Designing an antibody against a Mor transcription activator family protein

The antibody covers a largely helical surface of this Rhodanobacteraceae protein, where small nonpolar side chains lie among arginines and an exposed tyrosine, next to a short loop. Every structure and outcome here comes from computation, and none has been measured.

The target sequence: MGKPATRIPELIRDWKEIAAEALVDAGMPQERAQEVALQVVRRLCEAYAGQQFYMPVWLSMRITERDRKIAAEVAAGRSPDAVAKAYSLHLTTIYAICRRVAAAELAERQQTLFADD

The starting antibody: VH: DVQLQESGPSLVKPSQTLSLTCSVTGDSVTSDYWSWIRKFPGNRLEYMGYVDPKGETFYNPSLKSRISITRDTSKNQYYLDLNSVTTEDTATYYCANGALEYWGQGTLVTVSA VL: DIVLTQSPATLSVTPGNSVSLSCRASQSVEMFLHWYQQKSHESPRLLIKYGKYLESGIPSRFSGSGSGTDFTLSINSVETEDFGMYFCQQSLKSLKTFGGGTKLEIK

In silico complex, binder last:
């Protein structure tokens, strides 16, 4: 959530244009890229119609071994203040790490649910 | 699949020491934080303390002079000792991991003359 | 000590209706607020951690919101298995504290 809300029709058009640009960058002619991008977006809308979910920042989906260790120590009861000092990190960084790890654990459950029957 | 089970006496006399054992399976007692929590009559929960992977402890300040949490790595167990109990220590005692995700079944300890 | 005040103390509801339970902290606990369910003769069961993240195996009719001092647990379309006690718990400090609980009972 780092971008202003866009009306749904504008959002879907933006997604199509983004997809089309990626296809052109991969060597697809412009007109075909527009057609394929539209078909991709249409299929996504059909698959996920009516669902609500948060669009993560791409980099926030990376969880390092350090991040998991920090989050585990906080979860186990060590104060965020003490953990921040031990790792030479700002306290707000500890909060962000705990949020990212919790969100990733939920996303992994949801991904596993979708990946196999 | 971490499992925890409390064991110990169900009745303790005032002024004695309440001693409980938590047996841990599915994880090592040295690899996580391990906690004791109690629930009084009337549904009030109180966090008592923990032992960490290094064997260091944290105790609820209200219990600090009376509580001891120790562990035995060879038996994969950790322990609660609460000294000088009164009837106000009557509660259901739970062991749990550090994240409070896995709890034992709980054991009722009554302090009565 | 961080005091967590839950309201209401008792909530009577007909199955199928939705409810919200409140937890207010005496000082900011940031995101470090968790929700538990405890049914009679059972151990506490973690429902939601960090205010809003649903634990594995918990039905999607449970949801959480809030941060800082004001937190809400919502149950959409209460089922008969949902009756029991609900506790909030903070983990910002090493001394973890629990709310006094809300009893959810059949109307």
């Amino acid at each position: 959530m780092g971008k202003p809300a866009t009306r749904i029709p504008e959002l879907i058009r933006d997604w199509k244009e983004i997809a089309a640009e990626a296809l052109v960058d991969a060597g697809m002619p412009q007109e075909r890229a527009q057609e394929v991008a539209l078909q991709v977006v249409r299929r996504l809308c059909e698959a996920y119609a009516g669902q609500q979910f948060y669009m993560p920042v791409w980099l926030s989906m990376r969880i390092t071994e350090r991040d998991r260790k920090i989050a585990a120590e906080v979860a186990a009861g060590r104060s965020p203040d003490a953990v921040a000092k031990a790792y030479s990190l700002h306290l707000t960084t500890i909060y962000a790490i705990c949020r990212r790890v919790a969100a990733a654990e939920l996303a992994e459950r949801q991904q596993t649910l979708f990946a196999d029957d | 699949d971490v499992q925890l089970q409390e064991s110990g006496p169900s009745l303790v006399k005032p002024s004695q020491t309440l001693s409980l054992t938590c047996s841990v399976t599915g994880d090592s007692v040295t690899s996580d934080y391990w906690s004791w929590i109690r629930k009084f009559p009337g549904n009030r929960l109180e966090y008592m303390g923990y032992v960490d992977p290094k064997g260091e402890t944290f105790y609820n300040p209200s219990l600090k002079s009376r509580i001891s949490i120790t562990r035995d790595t060879s038996k994969n167990q950790y322990y609660l000792d609460l000294n000088s109990v009164t009837t106000e220590d009557t509660a259901t005692y739970y062991c749990a991991n550090g994240a409070l995700e896995y709890w034992g079944q709980g054991t009722l300890v009554t302090v009565s003359a | 000590d961080i005091v967590l005040t839950q309201s209401p103390a008792t909530l009577s509801v007909t199955p199928g209706n939705s409810v919200s339970l409140s937890c207010r902290a005496s000082q900011s606990v940031e995101m470090f607020l968790h929700w538990y369910q405890q049914k009679s003769h059972e151990s506490p069961r973690l429902l939601i951690k960090y205010g809003k993240y649903l634990e594995s195996g918990i039905p999607s009719r449970f949801s959480g919101s809030g941060s800082g001092t004001d937190f809400t647990l919502s149950i959409n379309s209460v089922e008969t298995e949902d009756f029991g006690m609900y506790f909030c718990q903070q983990s910002l400090k090493s001394l973890k504290t629990f709310g006094g609980g809300t009893k959810l009972e059949i109307k």

Antibody residues are marked HC (heavy chain) or LC (light chain) and numbered sequentially along each chain. Unmarked residues are the target's. Each variant is compared with the parent sequence, the best design so far.

What happens if we change HC glycine 98 to methionine, LC serine 56 to valine and LC lysine 96 to isoleucine? HC Gly98 grazes Ala75, Ala76 and Gly77, LC Ser56 rests against Arg109, and LC Lys96 brushes Gly77. The combination is predicted to be harmful, and no reliable bound structure emerges. Methionine may crowd the loop, or isoleucine may remove a useful polar group, but the effects cannot be separated.

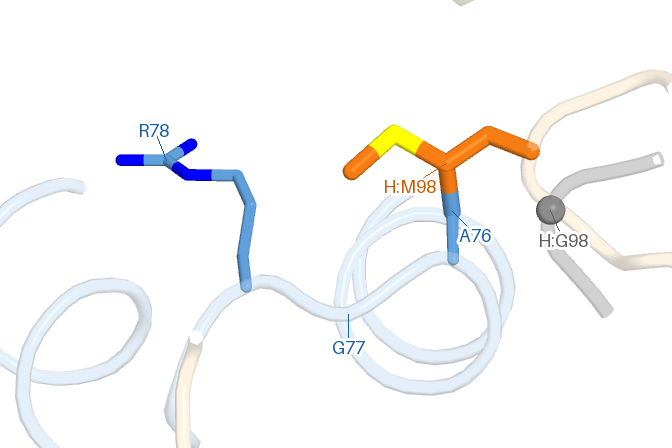
HC glycine 98 to methionine near Ala76, Gly77 and Arg78, with the old side chain gray, the new one orange and target residues blue. Here and below, any dashes link polar atoms that lie close in one sampled model; only those that persist from model to model count as bonds in the text.

How about LC leucine 92 to tyrosine, where the leucine lies against Pro80? This edit is predicted to be harmless, with no real gain. The tyrosine only skims Ser79, Pro80 and Tyr95, while LC Tyr50 picks up Cys98. The position seems to tolerate a ring without making much use of it.

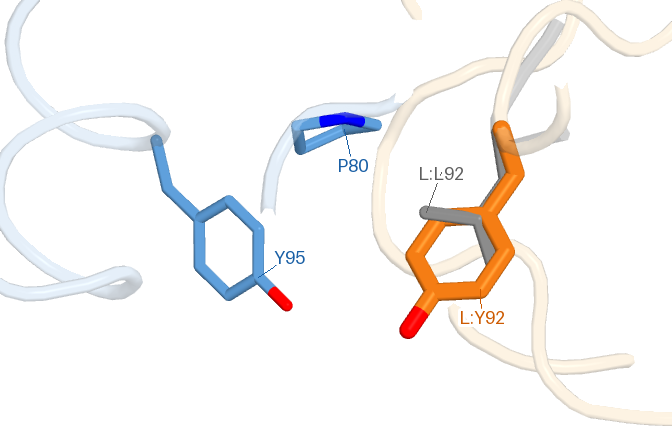
LC leucine 92 to tyrosine beside Pro80 and Tyr95.

What follows from changing LC methionine 31 to valine? The methionine lies across Tyr95, Cys98 and Arg99. The edit is predicted to be very harmful, leaving no dependable pose. Valine is also hydrophobic, but it is short and branches near the backbone, so it probably cannot span this stretch of helix.

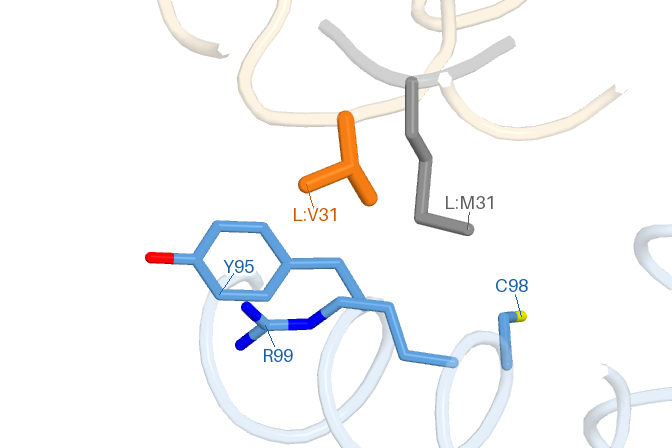
LC methionine 31 to valine, with Tyr95, Cys98 and Arg99.

What if we combine HC tyrosine 33 to arginine, LC phenylalanine 32 to tryptophan and LC tyrosine 50 to tryptophan? HC Tyr33 meets Ala76, LC Phe32 sits among Val74, Pro80, Tyr95 and Cys98, and LC Tyr50 covers Ala102. Together they are predicted to be very harmful, and the antibody finds no convincing placement. The larger rings may not fit, or arginine may be unwelcome on an arginine-rich surface.

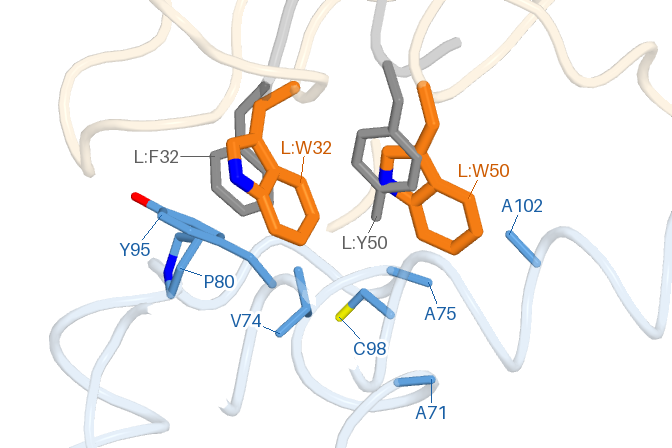
LC phenylalanine 32 to tryptophan and LC tyrosine 50 to tryptophan, with Val74, Pro80, Tyr95, Cys98 and Ala102.

What does LC serine 56 to valine do alone, at its contact with Arg109? It is predicted to be harmless, leaving the design about level. Valine keeps the contact, so the hydroxyl appears dispensable. This suggests that the first variant's loss involves its other edits.

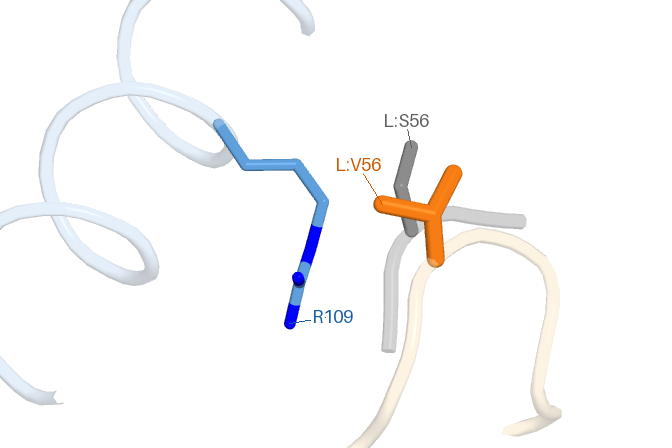
LC serine 56 to valine next to Arg109.

And LC phenylalanine 32 to asparagine, amid Val74, Pro80, Tyr95 and Cys98? The edit is predicted to be severely harmful, with no trustworthy complex. Those four residues form a mostly nonpolar patch, which a small polar amide would probably leave poorly filled.

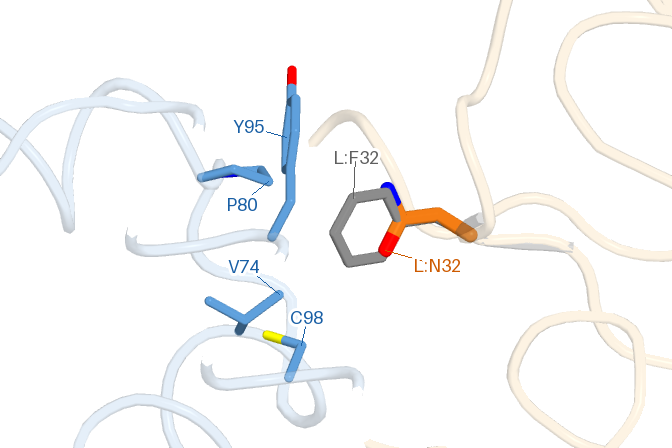
LC phenylalanine 32 to asparagine, overlaid on the parent's pose, with Val74, Pro80, Tyr95 and Cys98.

Where do we land with LC methionine 31 to tryptophan, LC leucine 54 to methionine and LC serine 94 to leucine? LC Met31 spans Tyr95, Cys98 and Arg99, the backbone of LC Leu54 hydrogen-bonds to Arg109, and LC Ser94 just reaches Ser79. This set is predicted to be very harmful, and its binding mode is unresolved. Tryptophan could be too bulky, or leucine ill suited to the polar Ser79, though neither is tested alone.

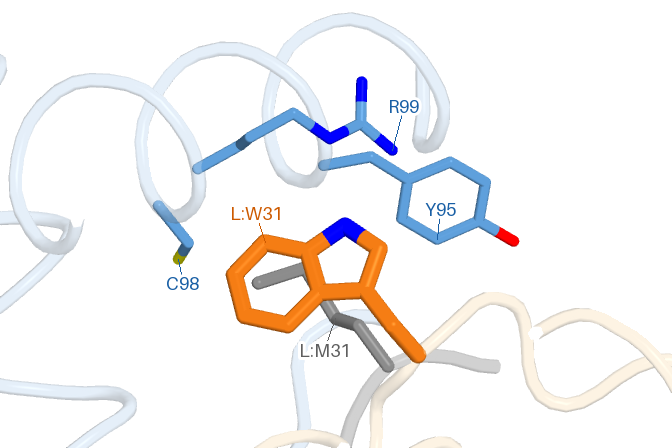
LC methionine 31 to tryptophan against Tyr95, Cys98 and Arg99.

What about HC alanine 99 to glycine with LC methionine 31 to phenylalanine? The alanine lightly touches Ala75 and Ala76, and the methionine again lies on Tyr95, Cys98 and Arg99. The pair is predicted to be helpful and becomes the parent sequence. Both positions keep their partners, while LC Lys49 loses a salt bridge to Glu105. A flat ring may cover the helix better, or glycine may relax its own loop; the contacts do not say which.

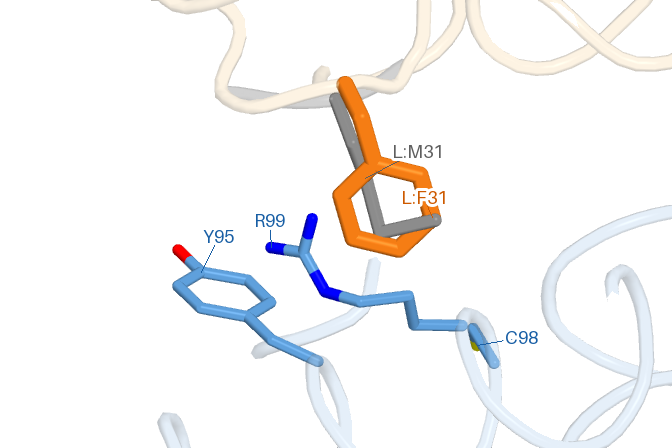
LC methionine 31 to phenylalanine, with Tyr95, Cys98 and Arg99.

Now, what comes of LC tyrosine 50 to serine with LC tyrosine 53 to arginine? Both rings lie on Ala102, and LC Tyr53 also covers Ala103 and Leu106. The variant is predicted to be very harmful and yields no credible pose. Alanines leave a flat nonpolar face on a helix, which rings probably cover better than a small hydroxyl and a flexible cation.

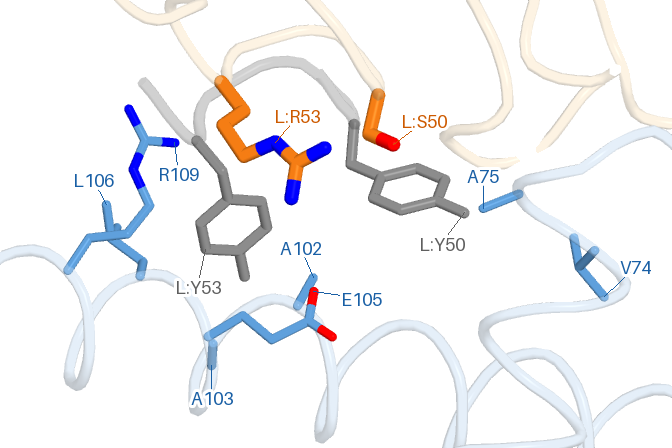
LC tyrosine 50 to serine and LC tyrosine 53 to arginine near Ala102, Ala103 and Leu106.

How does HC tyrosine 50 to glutamine fare, where the ring grazes Gly77? It is predicted to be harmless, and the parent sequence stays. Glutamine makes the same faint contact, suggesting that little rests on this side chain.

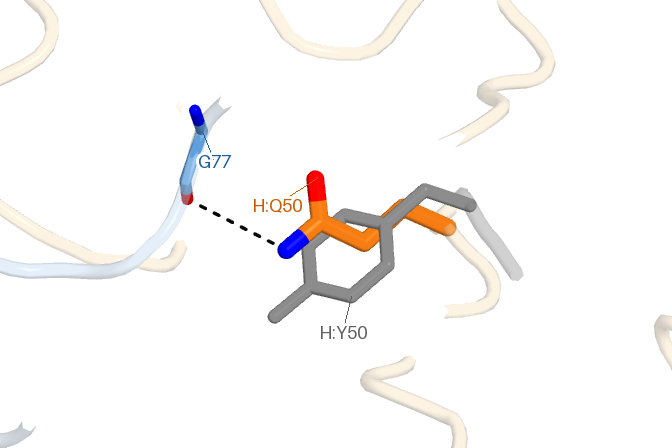
HC tyrosine 50 to glutamine near Gly77.

What should we expect from LC glutamate 55 to tryptophan, given the glutamate's marginal contact with Arg109? The edit is predicted to be helpful and is carried forward. Tryptophan settles against Arg109, plausibly because a broad aromatic face suits arginine's long chain and flat, charged tip. Elsewhere, LC Glu30 gains a salt bridge to Arg99 and LC Phe31 loses Tyr95.

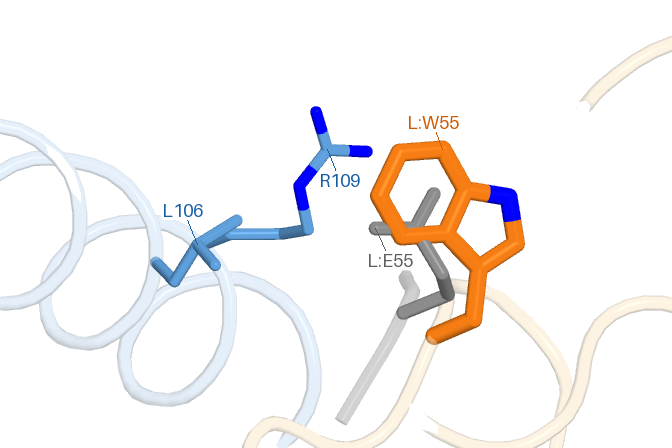
LC glutamate 55 to tryptophan, with Leu106 and Arg109.

Next, what of LC glutamate 30 to valine, LC glycine 51 to threonine and LC serine 94 to aspartate? LC Glu30 touches Tyr95 and pairs with Arg99, LC Gly51 has no steady contact, and LC Ser94 now hydrogen-bonds to Ser79. The three are predicted to be helpful, giving a new parent sequence. Valine keeps Tyr95 without the salt bridge, threonine makes no lasting contact, and LC Leu92 regains Pro80. Aspartate hydrogen-bonds to both the side chain and backbone of Ser79. That grip could explain the gain, but no variant isolates it.

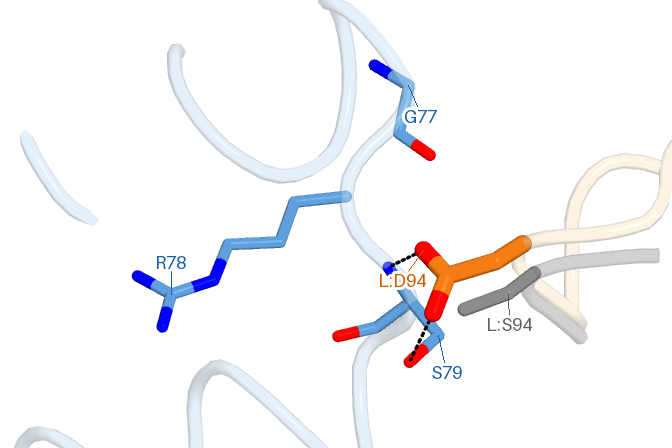
LC serine 94 to aspartate beside Gly77, Arg78 and Ser79.

Suppose we try LC valine 30 to glutamate, LC phenylalanine 31 to methionine and LC lysine 96 to arginine? LC Val30 touches Tyr95, LC Phe31 covers Cys98 and Arg99, and LC Lys96 now hydrogen-bonds to the Gly77 backbone. The variant is predicted to be very harmful. The two restored residues keep these partners and the LC Leu54 backbone bonds to Arg109, but the new arginine only brushes Gly77. The lost hydrogen bond may contribute.

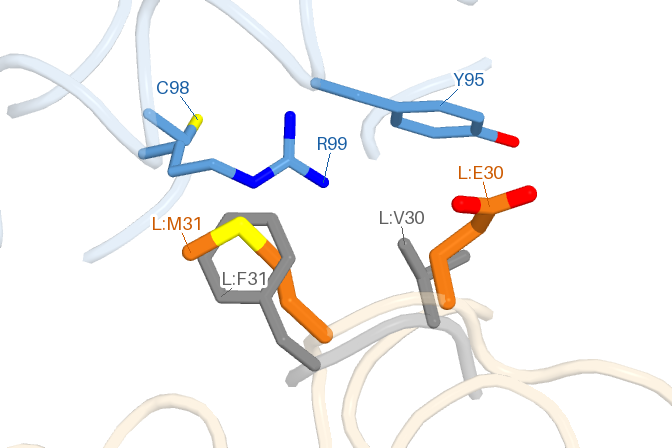
LC valine 30 to glutamate and LC phenylalanine 31 to methionine, with Tyr95, Cys98 and Arg99.

What if LC lysine 96 to arginine comes with LC leucine 54 to glutamate? The lysine bonds to Gly77, and the leucine rests on Gln110. This too is predicted to be very harmful. Arginine keeps the Gly77 bond here, so losing it cannot explain both results. The LC Glu54 backbone bonds to Arg109 and HC Tyr33 gains Gly77, while LC Trp55 loses Arg109 and LC Leu92 loses Tyr95. The arginine edit, shared by both variants, is a suspect, perhaps because its bulkier tip shifts the fit.

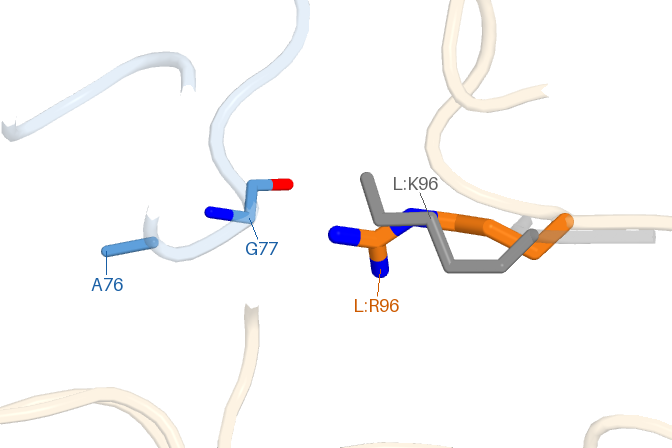
LC lysine 96 to arginine near Ala76 and Gly77.

And what happens with LC valine 30 to glutamate, LC phenylalanine 31 to methionine and LC tyrosine 53 to phenylalanine? The first two residues cover Tyr95, Cys98 and Arg99, and LC Tyr53 spans Ala102, Ala103 and Leu106. The set is predicted to be harmful. The first two positions keep their partners, and LC Phe53 trades Leu106 for Arg109's helical neighbor farther up the chain, Arg99. The LC Leu54 backbone bonds to Arg109, but LC Trp55 loses that residue and LC Leu92 loses Tyr95. Both variants restoring LC Glu30 and LC Met31 fall behind, hinting that the replacements fit better.

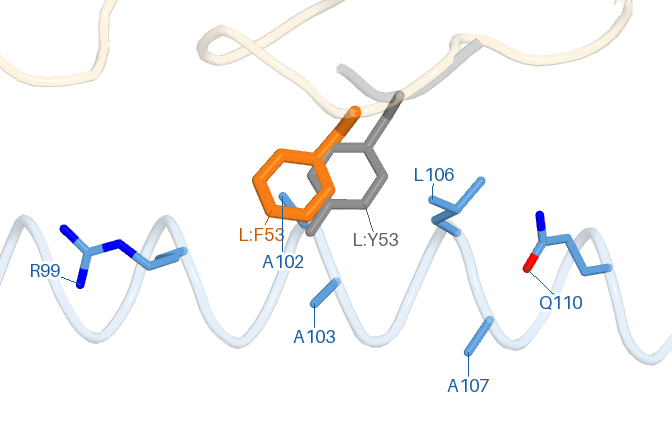
LC tyrosine 53 to phenylalanine, with Arg99, Ala102, Ala103 and Leu106.

The best design carries HC Gly99 with LC Val30, LC Phe31, LC Thr51, LC Trp55 and LC Asp94. It is predicted to be far better than the start, with moderate confidence in its interface.

Its sequence: VH: DVQLQESGPSLVKPSQTLSLTCSVTGDSVTSDYWSWIRKFPGNRLEYMGYVDPKGETFYNPSLKSRISITRDTSKNQYYLDLNSVTTEDTATYYCANGGLEYWGQGTLVTVSA VL: DIVLTQSPATLSVTPGNSVSLSCRASQSVVFFLHWYQQKSHESPRLLIKYTKYLWSGIPSRFSGSGSGTDFTLSINSVETEDFGMYFCQQSLKDLKTFGGGTKLEIK

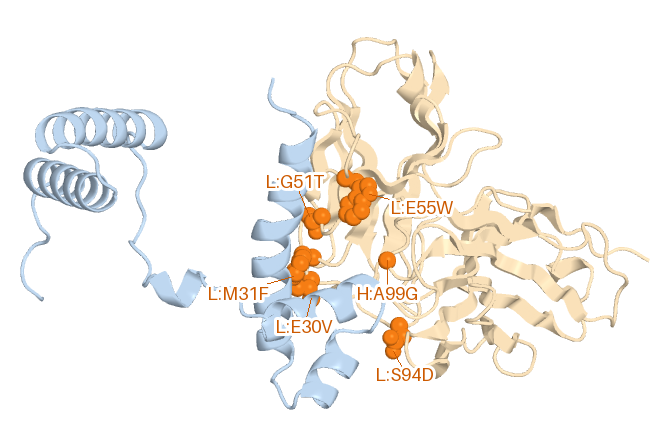
The final complex, with the target pale blue, the antibody pale orange and side chains that differ from the start as orange spheres.

So what does this target want? The predictions favor a largely aromatic light-chain surface: LC Phe32 among Val74, Pro80, Tyr95 and Cys98, LC Phe31 over Cys98 and Arg99, and LC Trp55 against Arg109. Less directly, they support LC Tyr50 and LC Tyr53 on the alanine face, LC Val30 on Tyr95, and polar partners for the loop, with LC Asp94 at Ser79 and LC Lys96 at Gly77. HC position 50 and LC positions 56 and 92 allow some freedom. The predictions argue against valine at LC 31 and asparagine at LC 32. From combined edits only, they also caution against tryptophan at LC 31, 32 or 50, arginine at LC 96, and removing both rings from the alanine face.